User: My starting design is a nanobody against 2-C-methyl-D-erythritol 4-phosphate cytidylyltransferase from Alteromonadales.

Target: MKQVKIAAIVPAAGVGSRMQSALPKQYIKINQQTVLEHTLNKLLSVAAIEHIMVAISPDDMWFGELGINDEKITCTEGGAQRANTVLNALTLLKDQGVDWVLVHDAARPLVHSSDIELLIDRCLSSQTGGILASKVKDTIKQGGQFIEATVPRDALWQALTPQMFQVDLLFHALTNALNAGFIVTDEASAMEHAQHPVMLIAGRSDNIKITTPEDLILAEFYLSTTRSLETQ

Starting nanobody: QWQLVESGGGLVQAGGSLRLSCTASGFLVEEKIMGWYRQTAGNEREWVAFILSSGSTLYADSVKGRFTISRDNAKNTVYLQMNSLKPEDTAVYYCATNDWEGLKVSLYWGQGTPVTVSS

The two are predicted to dock like this:
């Protein structure tokens, strides 16, 4: 009668050279909390997630100053690439007997807990990995300087996070991807490379990744109003 | 046992220079990020400069172009060369590094060295 153990991994390791003059994006504050803190709060609100492992740079000087004292949250050192960072965390989770893992971007502070819960329910009931995703709404053009074609969009999705997989399957998929020199852009791509099925679970399109200054402004607006909507 | 010992602080006139030193024991400065912070009376500590394990450097906007962080691996020491000092640079300067204890991370601090810049 073993209960299913579910953990989350939050890759928050950056590349050192980008830090010449700027605070890493996950440590920028919105409403007196960092982007990372907002993201972690969303994961903490999901009771099924028993443990959250934040993967940070070996050169991180900011995480320890956040004053995070939640016993669910621990840290590990990130690696050279996203795949190494996630794999380092998975090694520890395997040793702890964790069955399933959600991998969630540090810069996605707007995800709704109901979307995370839906993802968990669908993956557990089907015993199959899955990702949050949103259907493409805009016309998609393929090309370079000039348009080559309009891509039919009715089967296109934008990949989001969290992405949920069985720990053992993701561990082997990432290991194989690294050994083959395959560049992993998200965890789903490693699972696809290993020929595992991955479900698309429709999530909210406002689950954006903060990459630009405009995204910060939008995130500030949503965080001010989204909390009221979630509590309804 | 880790130890960080800052030195080189003191009184200096505006426009002058000081060089702060931070000697580490218990670990190698070349293997870790090392940083300088400062704290003025009644305020939180603020970062000033970091030197990454790779040797890359990062500076706060308020000191960029005036301060230089460097290290001497043979002496296991990190330096902060402070030029063109201003009265607003008056603070206690702390050396710091990150400190991993299992799956937890915090900052490890030196005792601090006071710097006073007179007008």
């Amino acid at each position: 009668m073993k209960q299913v153990k579910i953990a989350a991994i939050v890759p928050a390791a950056g590349v050192g050279s980008r830090m010449q003059s700027a605070l890493p994006k996950q440590y920028i504050k919105i409403n007196q909390q960092t982007v990372l803190e907002h993201t972690l709060n969303k994961l903490l609100s999901v009771a099924a997630i028993e443990h959250i492992m934040v993967a940070i740079s070996p050169d991180d000087m900011w995480f320890g100053e956040l004053g995070i004292n939640d016993e669910k949250i621990t840290c590990t050192e990130g690696g050279a690439q996203r795949a190494n960072t996630v794999l380092n965390a998975l090694t520890l989770l395997k040793d702890q007997g964790v069955d399933w893992v959600l991998v969630h971007d540090a810069a996605r502070p707007l995800v709704h807990s109901s979307d995370i819960e839906l993802l968990i329910d669908r993956c557990l009931s089907s015993q199959t990995g899955g990702i949050l995703a949103s259907k493409v709404k805009d016309t998609i053009k393929q090309g370079g300087q000039f348009i080559e074609a309009t891509v039919p969009r009715d089967a296109l999705w934008q990949a989001l996070t969290p992405q949920m997989f069985q720990v053992d399957l993701l561990f082997h998929a990432l290991t194989n991807a690294l050994n083959a020199g395959f560049i992993v852009t998200d965890e789903a791509s490693a699972m696809e490379h290993a020929q595992h099925p991955v479900m698309l679970i429709a999530g909210r399109s406002d689950n954006i990744k903060i990459t630009t200054p405009e995204d910060l402004i939008l995130a500030e607006f949503y965080l001010s109003t989204t909390r009221s909507l979630e509590t309804q | 046992q880790w130890q960080l010992v800052e030195s080189g602080g003191g009184l200096v006139q505006a426009g002058g220079s000081l060089r702060l030193s931070c000697t580490a024991s218990g670990f190698l400065v070349e293997e870790k990020i090392m940083g300088w912070y400062r704290q003025t009376a009644g305020n939180e500590r603020e970062w000033v400069a970091f030197i990454l394990s790779s040797g890359s450097t990062l500076y706060a906007d308020s000191v960029k172009g005036r301060f230089t962080i460097s290290r001497d691996n043979a002496k296991n020491t990190v330096y902060l060369q402070m030029n063109s000092l201003k009265p607003e640079d008056t603070a206690v300067y702390y050396c710091a590094t990150n400190d991993w204890e299992g799956l937890k991370v915090s900052l490890y601090w030196g005792q601090g060295t006071p710097v006073t810049v007179s007008s």

How does it sit on the target?

Expert: The structures and outcomes here all come from computation, not from an assay. Numbering is sequential along each chain, with no antibody scheme.

The nanobody gathers around a target loop, P58 to M61. Its I33, L52 and S53 meet target D59, while its I33, Y37, F50 and L107 surround target M61. In CDR3, W100 and L103 lie along the target strand from T74 to E77, and V105 rests against target I56 and F63.

User: Is K104Y in CDR3 a substitution I'd regret ordering?

Expert: Probably; predicted binding gets far worse. The lysine only grazes target I73, yet the tyrosine candidate cannot be placed reliably on the target. That light contact doesn't explain so large a loss. The starting design remains the current lead.

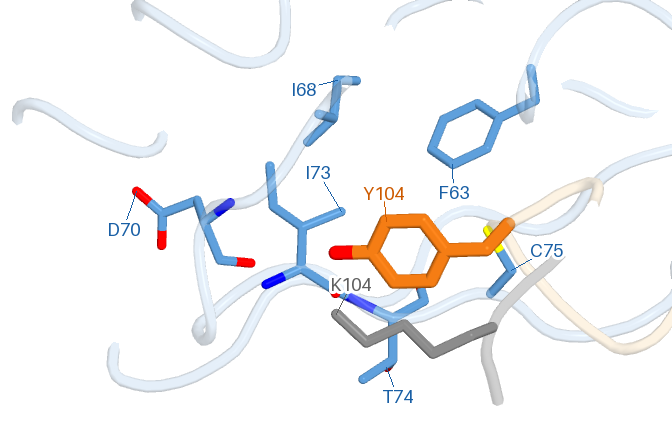
K104Y laid onto the earlier pose, with the old side chain gray, the new one orange, and target residues including D70, I73 and T74 blue. The close-ups each come from a single predicted structure, whose polar contacts are dashed; the discussion ignores those that don't recur across predictions.

User: True or false: S53R in CDR2 makes the nanobody a weaker binder.

Expert: False; it is predicted to bind more strongly. Serine hydrogen-bonds to target D59. Arginine keeps the backbone hydrogen bond, forms a salt bridge with that aspartate and lies against target P58 and D59, so complementary charge may help. Elsewhere, binder E44 gains a salt bridge with target K29, and binder K104 gains hydrogen bonds to the backbone of target D70 and I73. This becomes the current lead.

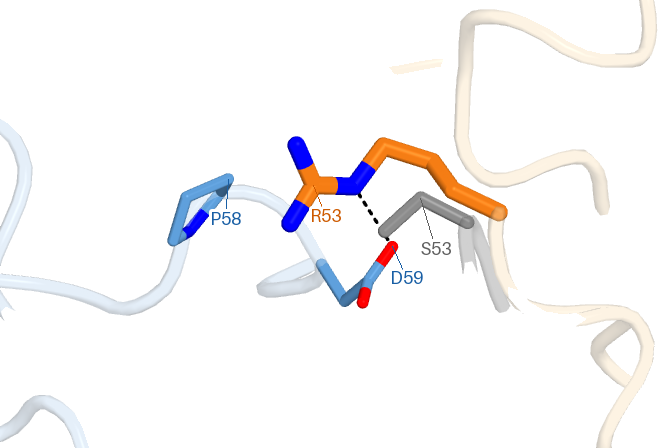
S53R beside target P58 and D59.

User: Could V105T in CDR3 weaken the interaction?

Expert: Yes, it is expected to weaken it greatly. Both side chains touch target I56, F63 and C75, and binder W109 even gains contact with target E65. Threonine, however, replaces a methyl with a hydroxyl, which is probably costly to bury among nonpolar neighbors. Valine stays.

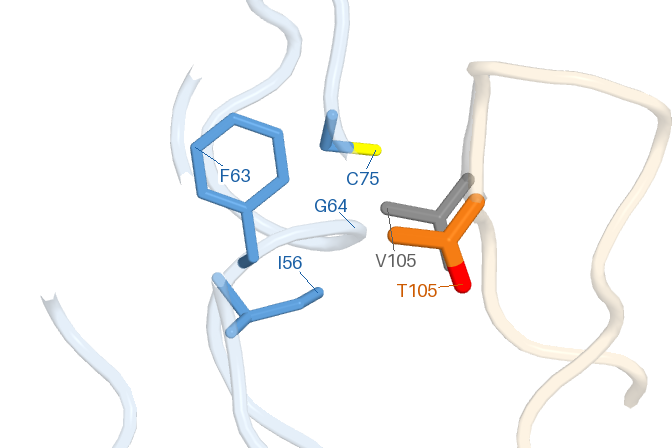
V105T with target I56, F63, G64 and C75.

User: Is binding diminished with Y59A in CDR2?

Expert: No, predicted binding is about the same. Tyrosine only brushes target A22, and alanine has no lasting contact, suggesting the ring contributes little. The bridge from binder E44 to target K29 disappears without evident cost. The current lead keeps Y59.

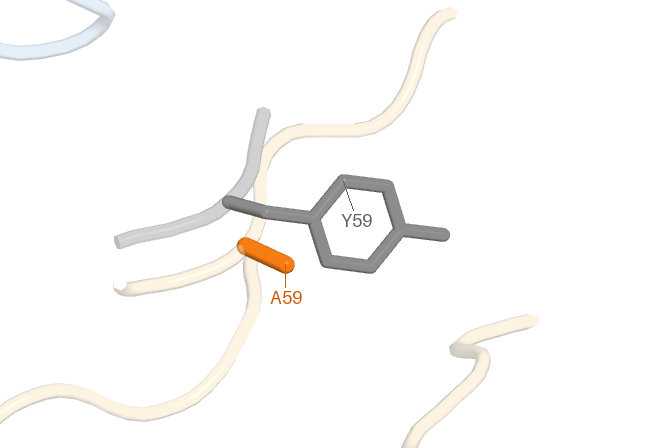
Y59A, with no target residue close enough to draw.

User: Would I regret ordering L103Y in CDR3?

Expert: Not really; modelled binding is essentially unchanged. Both residues rest on target T74 and share a backbone hydrogen bond with target C75, a bond that needs no particular side chain. Tyrosine also reaches target L92, while binder E44 loses its salt bridge. With no net gain, L103 stays.

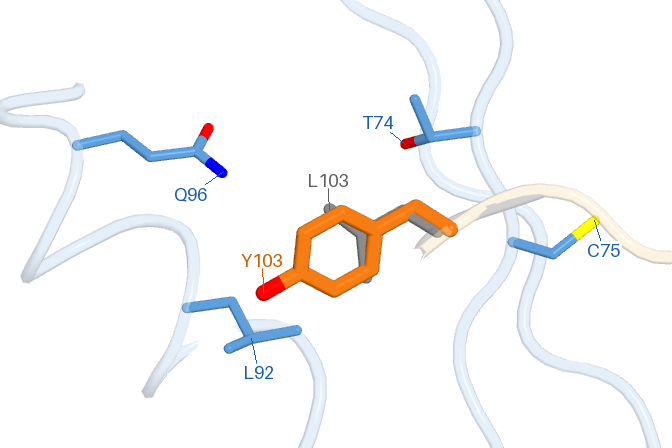
L103Y with target T74, C75, L92 and Q96.

User: True or false: L52I in CDR2 weakens binding.

Expert: False; computed binding barely shifts. Either isomer sits against target D59. Neighboring binder R53 gains a salt bridge with target E77 but loses its backbone hydrogen bond to D59, and binder N98 loses its bond to the backbone of target P58. These changes may offset one another. Leucine is retained.

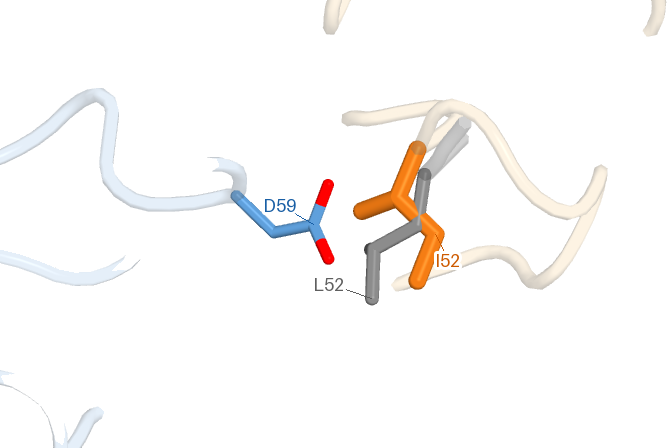
L52I beside target D59.

User: Could D99R in CDR3 weaken the interaction?

Expert: Unlikely; it is predicted to strengthen it. Neither residue holds a steady contact with the target, and binder E44 loses its salt bridge, so the contacts don't explain the gain. One possibility is that trading negative charge for positive suits a site rich in acidic residues. The current lead now carries S53R and D99R.

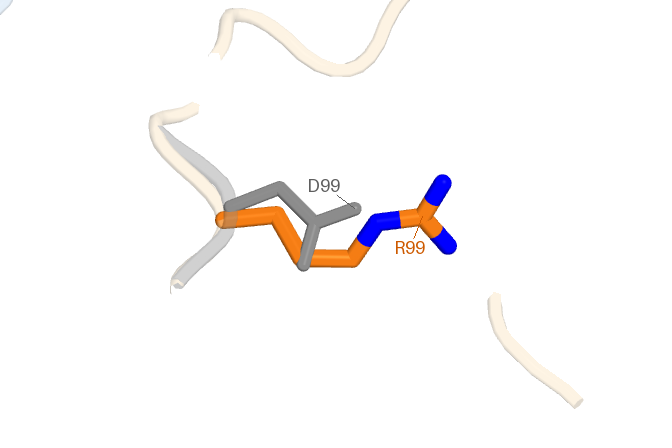
D99R, with no target residue near enough to show.

User: Is binding diminished in the R53Y candidate?

Expert: No, it is predicted to hold about level. At this CDR2 position, tyrosine keeps contact with target P58 but gives up arginine's interactions with D59, and binder N98 loses its bond to P58. Meanwhile, binder E44 regains target K29, and binder W47 settles against target L23 and W62. Those framework contacts may compensate, so the D59 salt bridge appears dispensable here. Arginine stays.

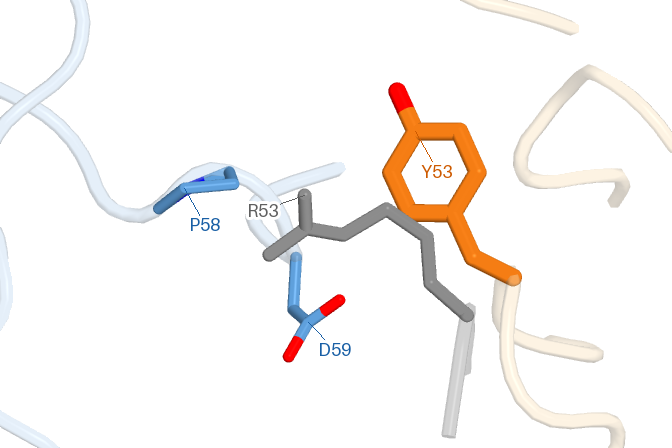
R53Y beside target P58 and D59.

User: Is I33P in CDR1 something I'd regret ordering?

Expert: No, it improves predicted binding. Proline touches target D59 and M61, as isoleucine does. The new contacts are in the framework, where E44 pairs with target K29 and W47 meets target L23 and W62. These also appear with R53Y without a net gain, so they may be only part of the explanation; proline's restricted backbone could also steady CDR1. I33P joins S53R and D99R in the current lead.

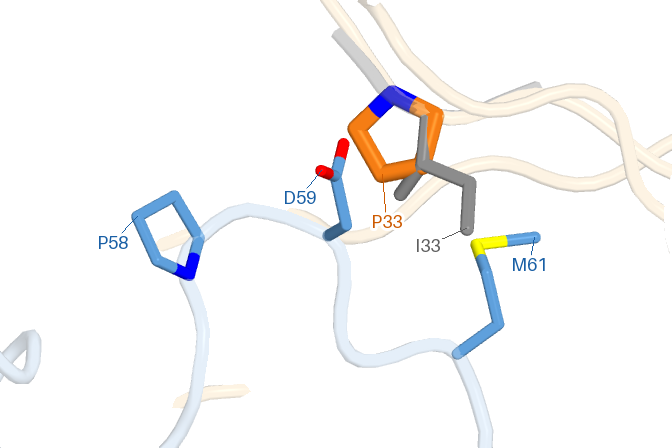
I33P with target P58, D59 and M61.

User: True or false: P33N at that same position makes a weaker binder.

Expert: False; predicted binding hardly moves. Asparagine keeps contact with target M61 and trades packing against D59 for a hydrogen bond to the backbone of target P58. Binder R53 also bonds to that backbone, but loses its packing there and its backbone bond to D59, while binder W47 leaves target L23. Polar bonding may make up for the ring, so proline's rigidity doesn't seem essential. The current lead keeps P33.

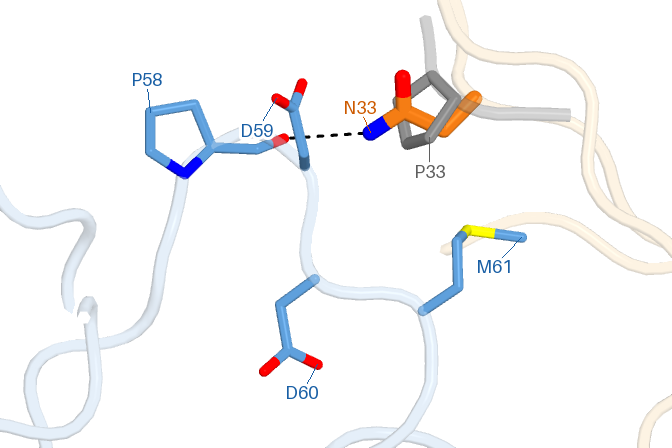
P33N with target P58, D59, D60 and M61.

User: Could L107T in CDR3 weaken the interaction?

Expert: Unlikely; it is expected to stay similar. Leucine lies against target M61, G64 and E65, whereas the smaller threonine only skims them. That packing apparently adds little, and a hydroxyl is tolerated here far better than at binder position 105. The substitution is not carried forward.

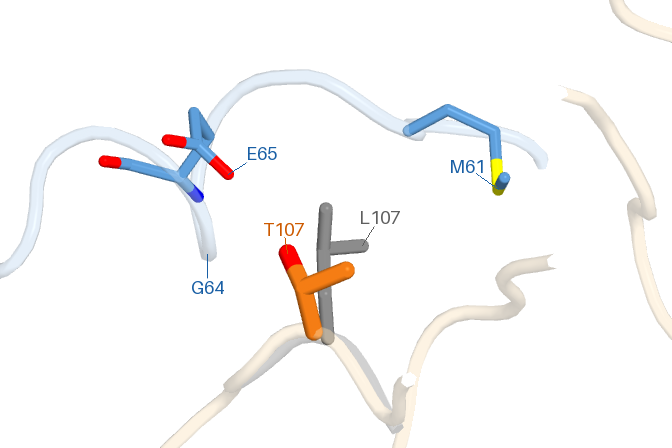
L107T with target M61, G64 and E65.

User: Is binding diminished with T97W, at the base of CDR3?

Expert: Yes, predicted binding is diminished. Tryptophan makes only the same glancing contact with target M61 as threonine. Elsewhere in CDR3, N98 loses its hydrogen bond to target P58, V105 parts from target I56, and L107 parts from target M61. The bulky ring probably nudges the loop out of position. Threonine stays.

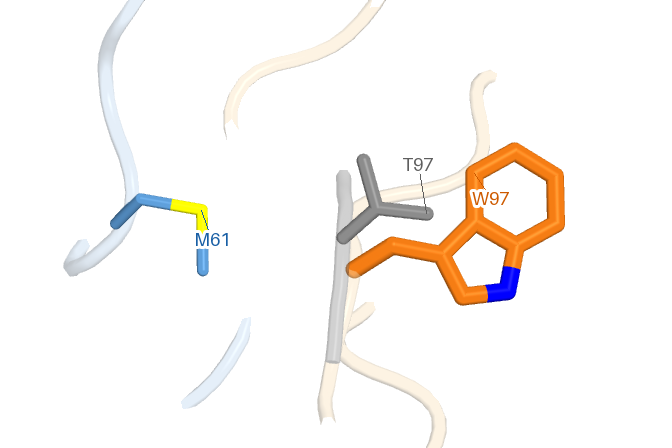
T97W beside target M61.

User: Would I regret ordering V105L in CDR3?

Expert: Not really; computed binding is about the same. Leucine keeps valine's contacts with target I56, F63 and C75, though binder W100 loses touch with I56. The patch seems to accept a slightly larger nonpolar side chain without rewarding it. The current lead is unchanged.

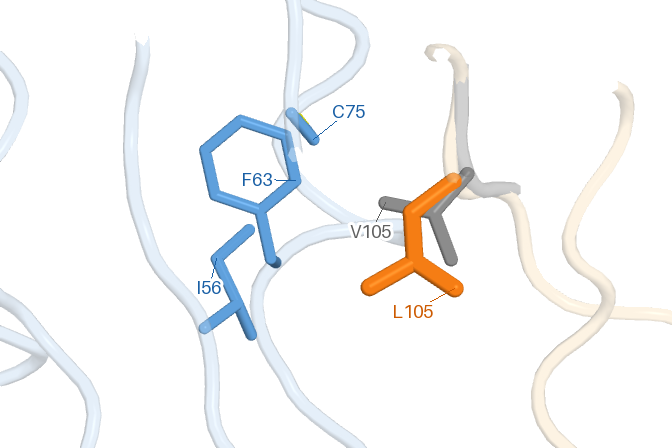
V105L with target I56, F63 and C75.

User: True or false: V105M makes the nanobody a weaker binder.

Expert: False; modelled binding barely changes. Methionine keeps target I56 and F63, leaves C75, and reaches target D60 and G64, while binder L107 loses contact with G64. Together with the leucine and threonine candidates, this suggests that nonpolar character matters more here than exact shape. Valine stays.

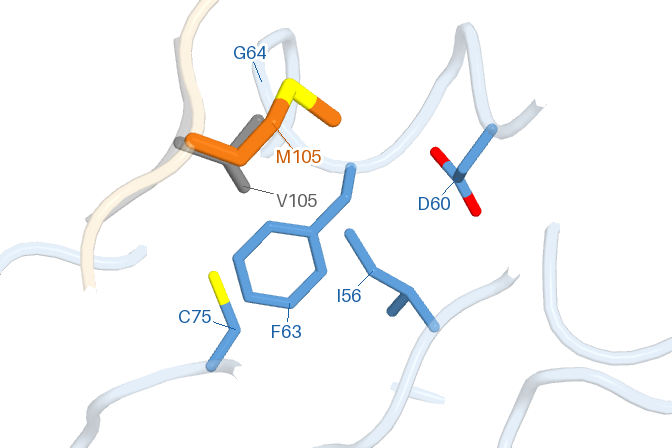
V105M with target I56, D60, F63, G64 and C75.

User: Which candidate ranks best overall?

Expert: The one combining I33P, S53R and D99R, which has a confidently modelled interface and is predicted to bind far better than the starting design.

Its sequence: QWQLVESGGGLVQAGGSLRLSCTASGFLVEEKPMGWYRQTAGNEREWVAFILRSGSTLYADSVKGRFTISRDNAKNTVYLQMNSLKPEDTAVYYCATNRWEGLKVSLYWGQGTPVTVSS

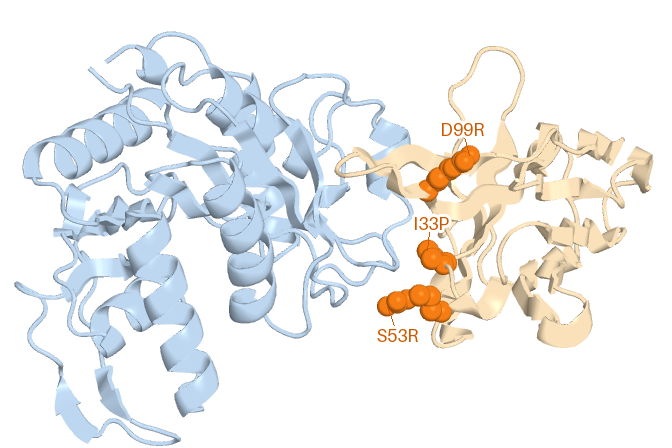
The final complex, with the target pale blue, the binder pale orange, and the side chains from I33P, S53R and D99R as orange spheres.

User: What does this target want from a binder?

Expert: The predictions favor a nonpolar side chain at binder position 105, against target I56 and F63; valine, leucine and methionine all serve. Nearby, binder W100 and L103 cover the target strand around C75, and binder N98 bonds to the backbone of target P58 and D60. The binder's aromatic W47 and F50 meet target W62. Of these supporting positions, only 103 is varied, and it accepts tyrosine.

At the target's P58 to M61 loop, the predictions favor proline over isoleucine at binder 33 and arginine over serine at 53, with asparagine and tyrosine, respectively, doing about as well. They also favor arginine over aspartate at 99, despite its lack of steady contact. Binder positions 52, 59 and 107 tolerate the substitutions tried.

They argue against polar threonine at 105, bulky tryptophan at 97, and tyrosine in place of K104, which in the final design hydrogen-bonds to the backbone of target D70 and I73.